A nanobody against glucosamine 6-phosphate N-acetyltransferase

The starting design is a 122-residue nanobody that sits across a strand and a neighbouring helix of glucosamine 6-phosphate N-acetyltransferase from Aureobasidium pullulans. Nothing here is measured; every structure and every effect is a prediction.

Target sequence: MKTKGKEWYHCIVIDDGEKIIGAATMIVDRKFIQNFTTIAHVEEVCISSSHQKQGLGLLLINALNALAMESLGVDKLILNCSEDNVGFYEKCGYERAGVQMRVERKKKK

Starting design: EVQLQASGGGLVQAGGSLRLSCAASGSDSSVFMRAWYRQSPGKERELVAKSLGGSTYYADSVKGRFTISNDAAKNTVDLQMNSLKPEDTAVYYCNAFYLEPEGGLSRLHLVWGQGTQVTVSS

The predicted pose of the binder on its target:
């Protein structure tokens, strides 16, 4: 029996038997409106520079998607990425859905 | 605790065919990216074919001759090898990543099967 993890935060790592060579995190957000839709925000995706171009990014995101939707009851995963990475996430099953908007607290000066 | 078992190797004449099979046991829901590698004596292990989520990749030396496929009934990933050449002689290994969930941190572990010998005679 494994201890129950945090409901709102999950990390997945790739372990090659010697070291961690990739990681991704997601923040699980349970909406109290909209029929209790559960949305995961995918963040902090990285693959070790020495292991890029080996399909590990696709592996990592596909495993994360499966964990979210099949084990955690997530209805939708969302993320923000640069234009350079849109093609990669499309291979992972994501689609362009909108644009990020932000406002920041003004700093002094 | 996932174990991979490769089978189906043997001796075959050049131009012949063999079918290798990689079976997973121990945990059935957490295995990702199954691939076949091979290693000839004195050489490094090389990727032959891999399958992830319906996408496939083949080394240039085997394109058009080898086919990787899933057999859901047997829970295996198979490698059909046609038009075999003496250069294909090697020990063939399968591998996969196994997802070990653990609360807020899950690990994808690389797991290897035991090798199966393929020998192609001229």

Residues are numbered sequentially along each chain, without an antibody numbering scheme. The binder's third binding loop, CDR3, runs alongside the strand, where its Gly104, Ser106, Leu108 and Leu110 form backbone hydrogen bonds with target Cys11, Val13 and Asp15. Binder Arg107 makes a salt bridge to target Asp15, while binder Leu108 lies among target Ile12, Ile14, Leu59, Leu60 and Ala63, between strand and helix. Phe32 of CDR1 and Leu52 of CDR2 rest on the helix, and Lys50 of CDR2 hydrogen-bonds to the backbone of target Gln54. Each mutant is made from, and compared with, the best design so far, called the parent.

The mutant with Phe97 to Tyr and Ser106 to Ala, both in CDR3, is predicted to bind better and becomes the parent. Tyr97 stays against target Ile14 and Leu59 but leaves Leu56. Ala106 keeps the backbone bonds and adds contact with target Ile12, and binder Phe32 now reaches target Asn62. A methyl group plausibly suits the isoleucine better than a hydroxyl does, although the two swaps cannot be judged separately.

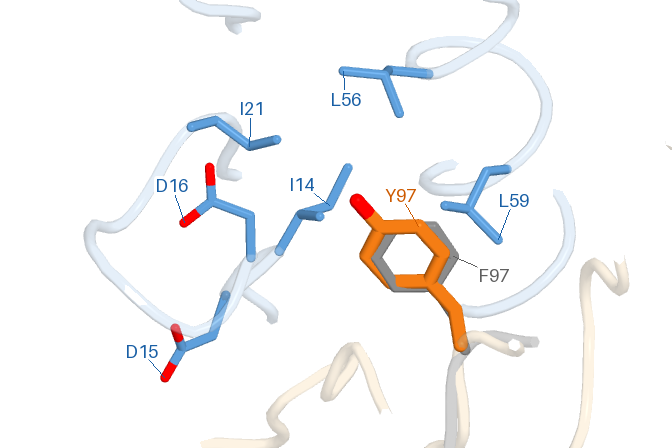
Binder Phe97 to Tyr, with the old side chain gray, the new one orange, and target residues including Ile14, Leu56 and Leu59 blue. Here and below, any dashes link polar atoms that lie close in one sampled model; the discussion ignores those that don't recur across predictions.

With Phe32 to Ala in CDR1 and Ala106 to Arg in CDR3, predicted recognition of the target is poorer than in the parent. The phenyl ring covers target Asn62, Ala63 and Ala66, whereas Ala32 only grazes target Leu59. Arg106 gains a hydrogen bond to target His10 and contact with Leu67, but loses the backbone bond to Cys11. Either the uncovered helix or the reduced strand pairing could be responsible.

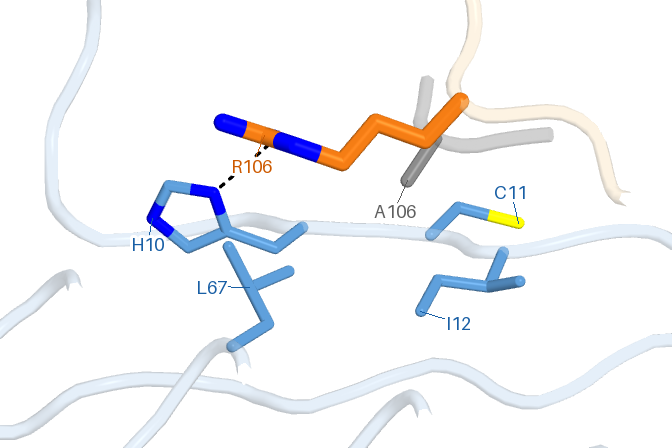
Binder Ala106 to Arg, with target His10, Cys11, Ile12 and Leu67.

For Arg107 to Met with Leu110 to Asp, both in CDR3, the computed verdict is strongly detrimental. The mutant cannot be placed reliably, so only the parent's contacts offer clues. Methionine cannot keep the salt bridge to target Asp15, and Asp110 would bring a negative charge beside target Asp15 and Asp16. Both changes seem ill suited to this acidic patch.

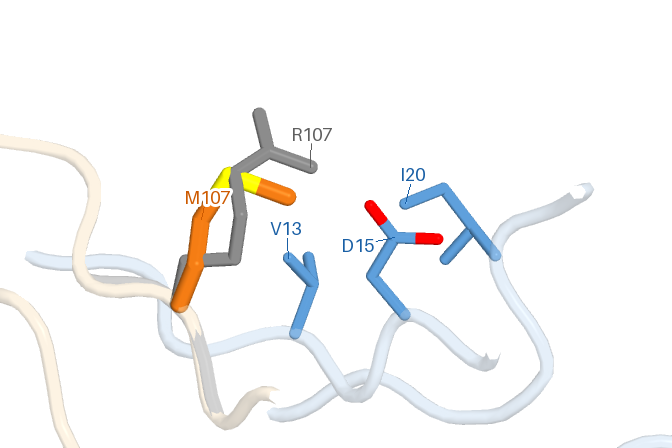
Binder Arg107 to Met, with target Val13, Asp15 and Ile20.

Introduced together, Leu52 to Ile in CDR2 and Gly104 to Asn in CDR3 are a predicted improvement for binding, and both are carried forward. Ile52 stays on target Leu58 and trades Leu59 for Gly55. Asn104 retains the backbone bond to target Cys11 and adds hydrogen bonds to the backbone of Lys6 and Tyr9. Its amide may anchor the loop as glycine cannot, though its share of the gain is not isolated.

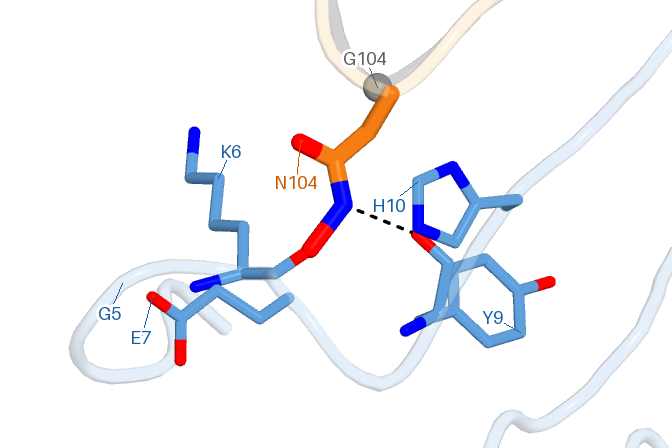
Binder Gly104 to Asn, with target Lys6, Glu7, Tyr9 and His10.

The mutant with Ser30 to Arg in CDR1 and Glu102 to Ser in CDR3 shows no real gain or loss in predicted binding, so the parent stays. Neither position holds a lasting contact with the target before or after, which fits the result.

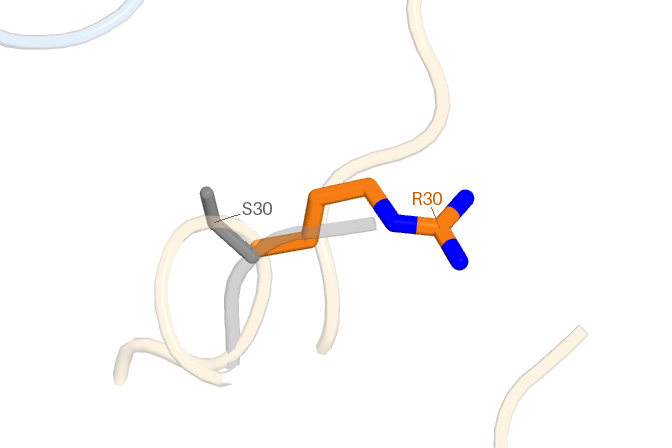
Binder Ser30 to Arg, with no target residue near enough to draw.

With Asn104 to Leu and Leu105 to Gln in CDR3, modelled recognition falls below that of the parent. Leu104 touches target Lys4 and Gly5 and still pairs with Cys11, but its hydrocarbon side chain cannot hydrogen-bond to Lys6 and Tyr9. Gln105 keeps target Val13 and loses Cys11. The polar and nonpolar groups appear better placed in the parent.

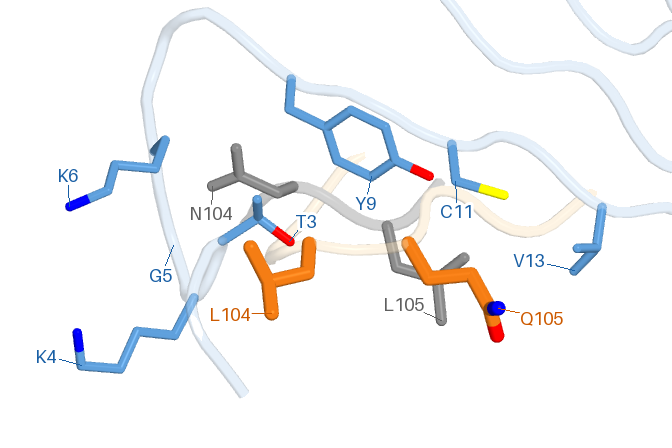
Binder Asn104 to Leu and Leu105 to Gln, with target Lys4, Gly5, Lys6, Tyr9, Cys11 and Val13.

For Thr56 to Leu and Tyr57 to Phe in CDR2, with His109 to Leu in CDR3, the computed verdict is beneficial, and this mutant becomes the parent. Position 56 has no stable contact either way, and Phe57 now just brushes target Gly55. Leu109 lies against target Asp15, which histidine scarcely reaches, while binder Arg107 gives up packing there but keeps its salt bridge. These small shifts do not clearly explain the gain.

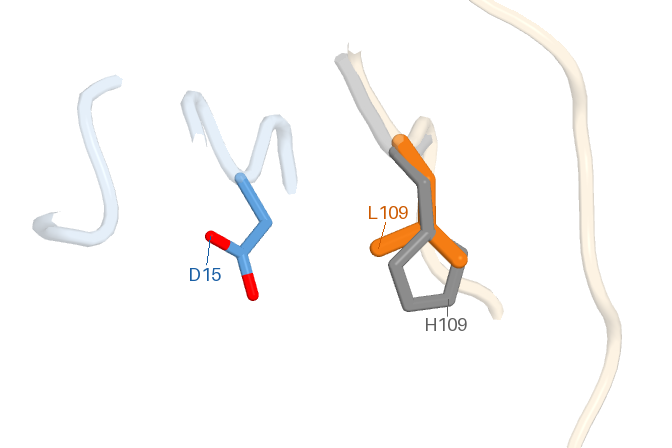
Binder His109 to Leu, with target Asp15.

Introduced into CDR3, Asn104 to Phe and Leu105 to Lys are a setback for predicted binding. Phe104 meets target Met1 and forfeits the hydrogen bonds to Lys6, Tyr9 and Cys11. Lys105 still lies against target Cys11 and Val13, as leucine does. The lost bonds are the likelier cause, though a charge on this nonpolar patch may also cost something.

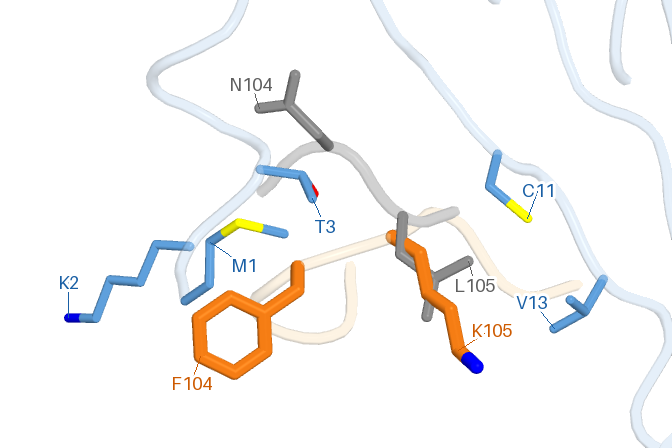
Binder Asn104 to Phe and Leu105 to Lys, the old binder laid onto the new pose, with target Met1, Cys11 and Val13.

The mutant with Ile52 to Leu in CDR2 and Arg107 to Tyr in CDR3 is expected to bind worse and is dropped. In this background, either residue at 52 contacts target Gly55, Leu58 and Leu59. Tyr107 preserves the contact with target Val13 but has no charge to pair with Asp15, which suggests that the salt bridge matters.

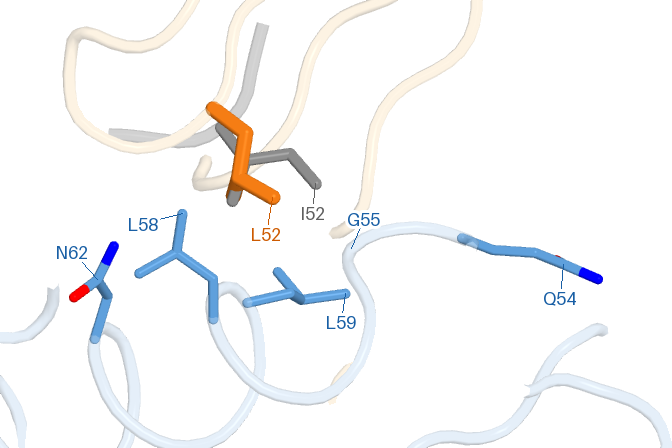
Binder Ile52 to Leu, with target Gly55, Leu58 and Leu59.

With Ser30 to Arg in CDR1 and Pro101 to Val in CDR3, predicted recognition improves over the parent, and both swaps are kept. Neither old residue engages the target, but Arg30 forms a salt bridge with target Glu70 on the helix, and Val101 lightly touches target Leu67. Binder Asn104 also settles against target Tyr9 and His10, while binder Leu99 eases off target Ile12. Arg30 finds no partner in the earlier mutant, so its bridge may depend on Val101 or on the swaps kept in between.

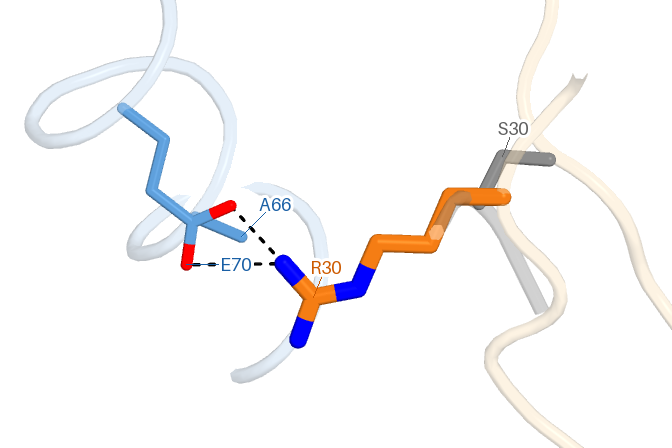
Binder Ser30 to Arg, with target Ala66 and Glu70.

For Asp28 to Asn in CDR1, Gly54 to Asp in CDR2 and Glu100 to Lys in CDR3, the computed verdict is inconsequential, and the parent stands. None of these positions steadily meets the target in either form, which probably explains why changing their charges matters little. Binder Asn104 loses its packing against target His10 without evident cost.

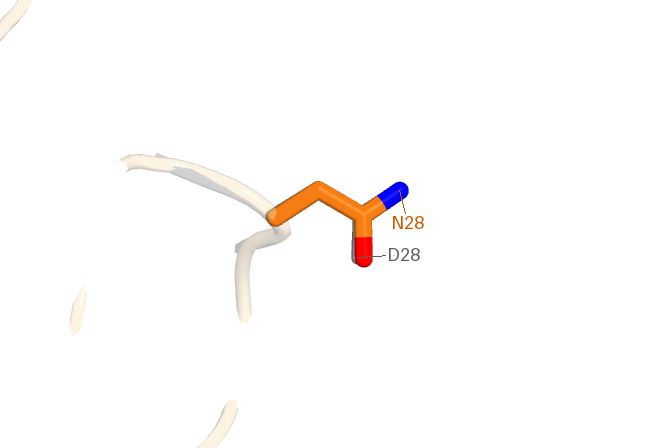
Binder Asp28 to Asn, with no target residue near enough to draw.

Introduced together, Lys50 to His in CDR2 and Leu108 to Lys in CDR3 are a large setback for predicted binding. No dependable arrangement of the complex emerges. Judging from the parent, Lys108 would bury a charge in the hydrophobic pocket between strand and helix, and the shorter His50 may not reach the backbone of target Gln54.

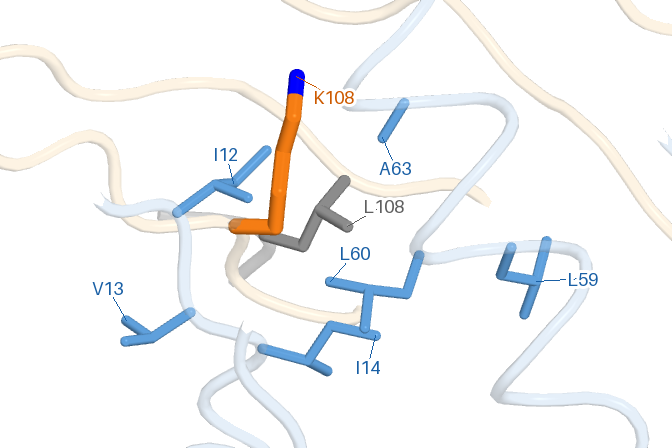
Binder Leu108 to Lys, with target Ile12, Ile14, Leu59, Leu60 and Ala63.

The mutant with Gly103 to Leu and Leu108 to Phe in CDR3 is predicted to bind far worse and is discarded. Position 103 merely exchanges a faint contact with target His10 for one with Thr3. Phe108 keeps the backbone bonds and most of the pocket, but loses target Leu60. Meanwhile binder Arg30 loses its bridge to target Glu70, and binder Phe32 leaves target Asn62 and Ala66. The bulkier ring may fit poorly and lever CDR1 off the helix, although replacing a flexible glycine could contribute.

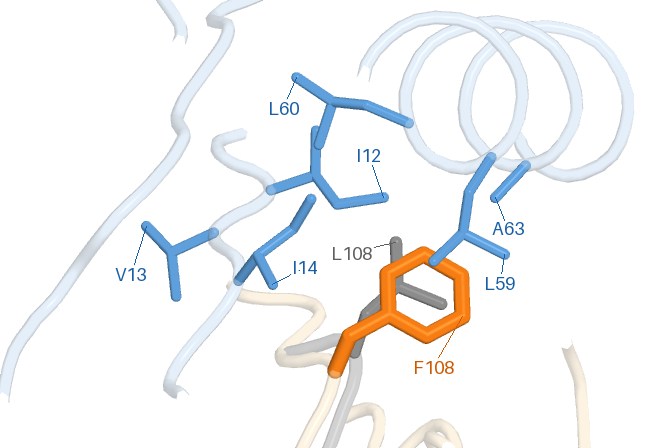
Binder Leu108 to Phe, with target Ile12, Ile14, Leu59, Leu60 and Ala63.

With Phe32 to Tyr in CDR1 and Tyr97 to Gln in CDR3, modelled recognition is far poorer than in the parent. Tyr32 holds target Ala63 and Ala66 but not Asn62, and Gln97 holds target Leu59 but not Ile14. Both swaps add polarity over a largely nonpolar surface, and the loss of a ring spanning strand and helix may be especially costly.

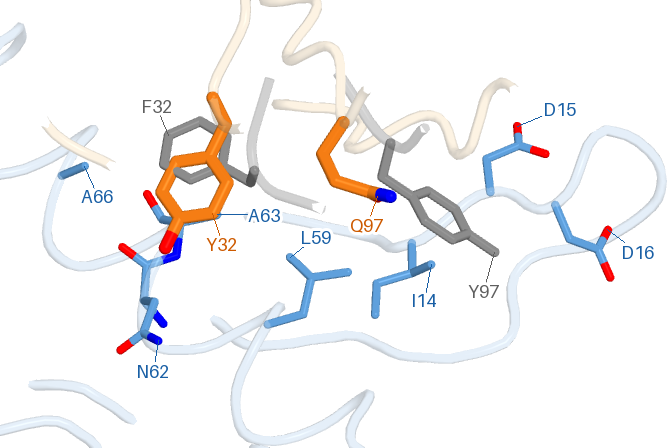
Binder Phe32 to Tyr and Tyr97 to Gln, with target Ile14, Leu59, Asn62, Ala63 and Ala66.

For Phe32 to Asn in CDR1, Ser55 to Asn in CDR2 and Leu99 to Lys in CDR3, the computed verdict is severely detrimental. Asn32 keeps none of the ring's helix contacts. Asn55 sits more closely on target Leu58, while Lys99 trades a glancing contact with target Ile12 for equally slight ones with Ala63, Ala66 and Leu67. These apparently cannot replace a phenyl ring, and the new charge near nonpolar residues may add to the loss.

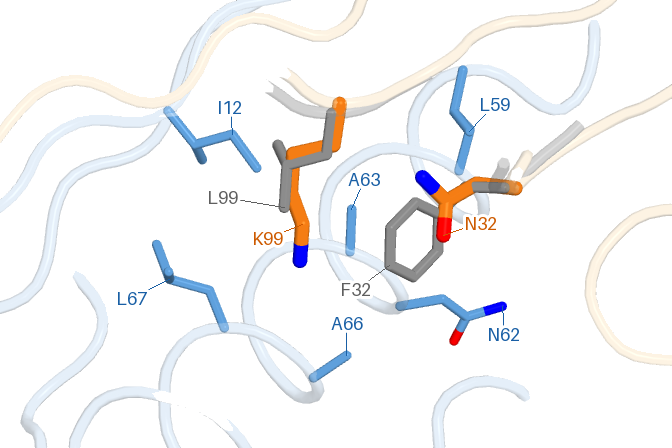
Binder Phe32 to Asn and Leu99 to Lys, with target Ile12, Asn62, Ala63, Ala66 and Leu67.

Introduced into CDR3, Tyr97 to Trp and Leu108 to Tyr are a major setback for predicted binding. The mutant's position on the target is too uncertain to show new contacts. In the parent both residues touch target Ile14 and Leu59, so enlarging both probably overcrowds a shared space.

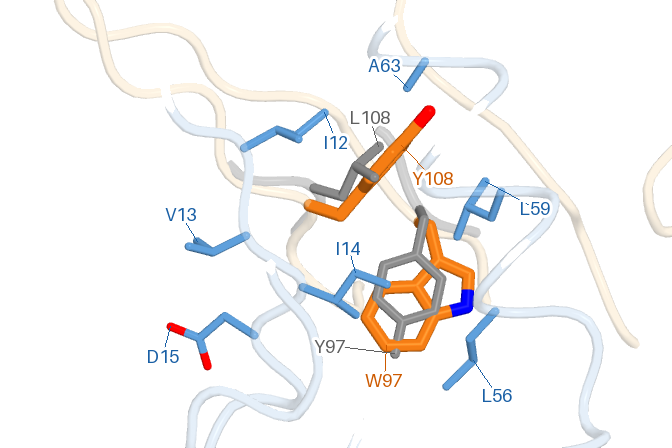
Binder Leu108 to Tyr and Tyr97 to Trp, with target Ile12, Ile14, Leu56, Leu59 and Ala63.

The mutant with Gly53 to Asn in CDR2 and Leu108 to Thr in CDR3 is expected to bind far worse and is dropped. Asn53 turns a marginal contact with target Asn62 into packing and a hydrogen bond. Thr108 keeps the strand pairing and adds a bond to the backbone of target Val13, but within the pocket it reaches only Leu59. Binder Arg107 also slips off target Val13. The added hydrogen bonds seem unable to make up for an underfilled pocket.

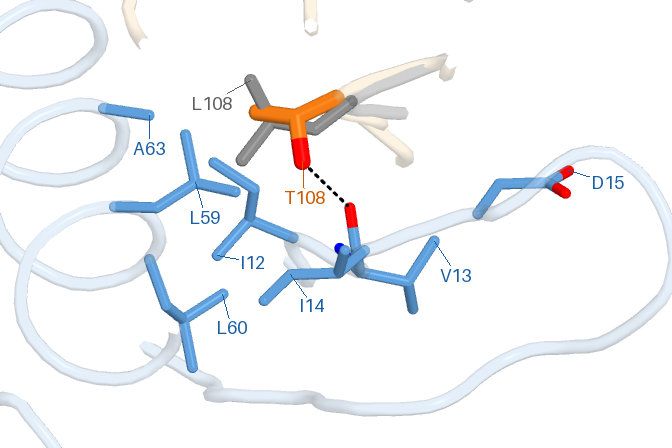
Binder Leu108 to Thr, with target Ile12, Val13, Ile14, Leu59, Leu60 and Ala63.

The best design overall carries Ser30 to Arg, Leu52 to Ile, Thr56 to Leu, Tyr57 to Phe, Phe97 to Tyr, Pro101 to Val, Gly104 to Asn, Ser106 to Ala and His109 to Leu. It is predicted to bind far better than the starting design, and its interface is modelled with confidence.

Final design: EVQLQASGGGLVQAGGSLRLSCAASGSDSRVFMRAWYRQSPGKERELVAKSIGGSLFYADSVKGRFTISNDAAKNTVDLQMNSLKPEDTAVYYCNAYYLEVEGNLARLLLVWGQGTQVTVSS

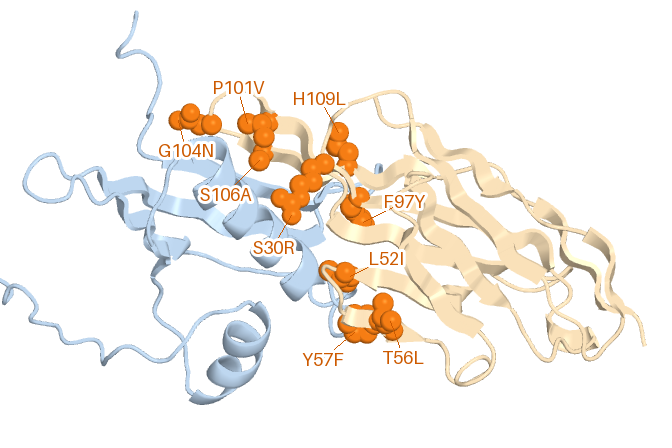
The whole final complex, with the target pale blue, the binder pale orange and the side chains that differ from the start as orange spheres.

The predictions favor a binder whose CDR3 backbone pairs with target Cys11, Val13 and Asp15, and whose side chains cover the nonpolar surface between strand and helix. Leucine at binder position 108 appears central, since every mutant with a charged, aromatic or small polar residue there fares far worse. Binder Phe32 and Ile52 cover the helix, Tyr97 spans strand and helix, and Leu105 and Ala106 lie against the strand.

Around this core, the predictions favor polar side chains with definite partners: binder Asn104 for the backbone of target Lys6 and Tyr9, binder Lys50 for that of target Gln54, and binder Arg107 and Arg30 for target Asp15 and Glu70. They argue against resizing binder Leu108, putting small or more polar residues at 32, removing the ring at 97, making 104 hydrophobic, or making the binder less positive opposite target Asp15 and Asp16. Charge changes without a partner bring little. Because the swaps always come in groups, each preference at a single position remains an inference.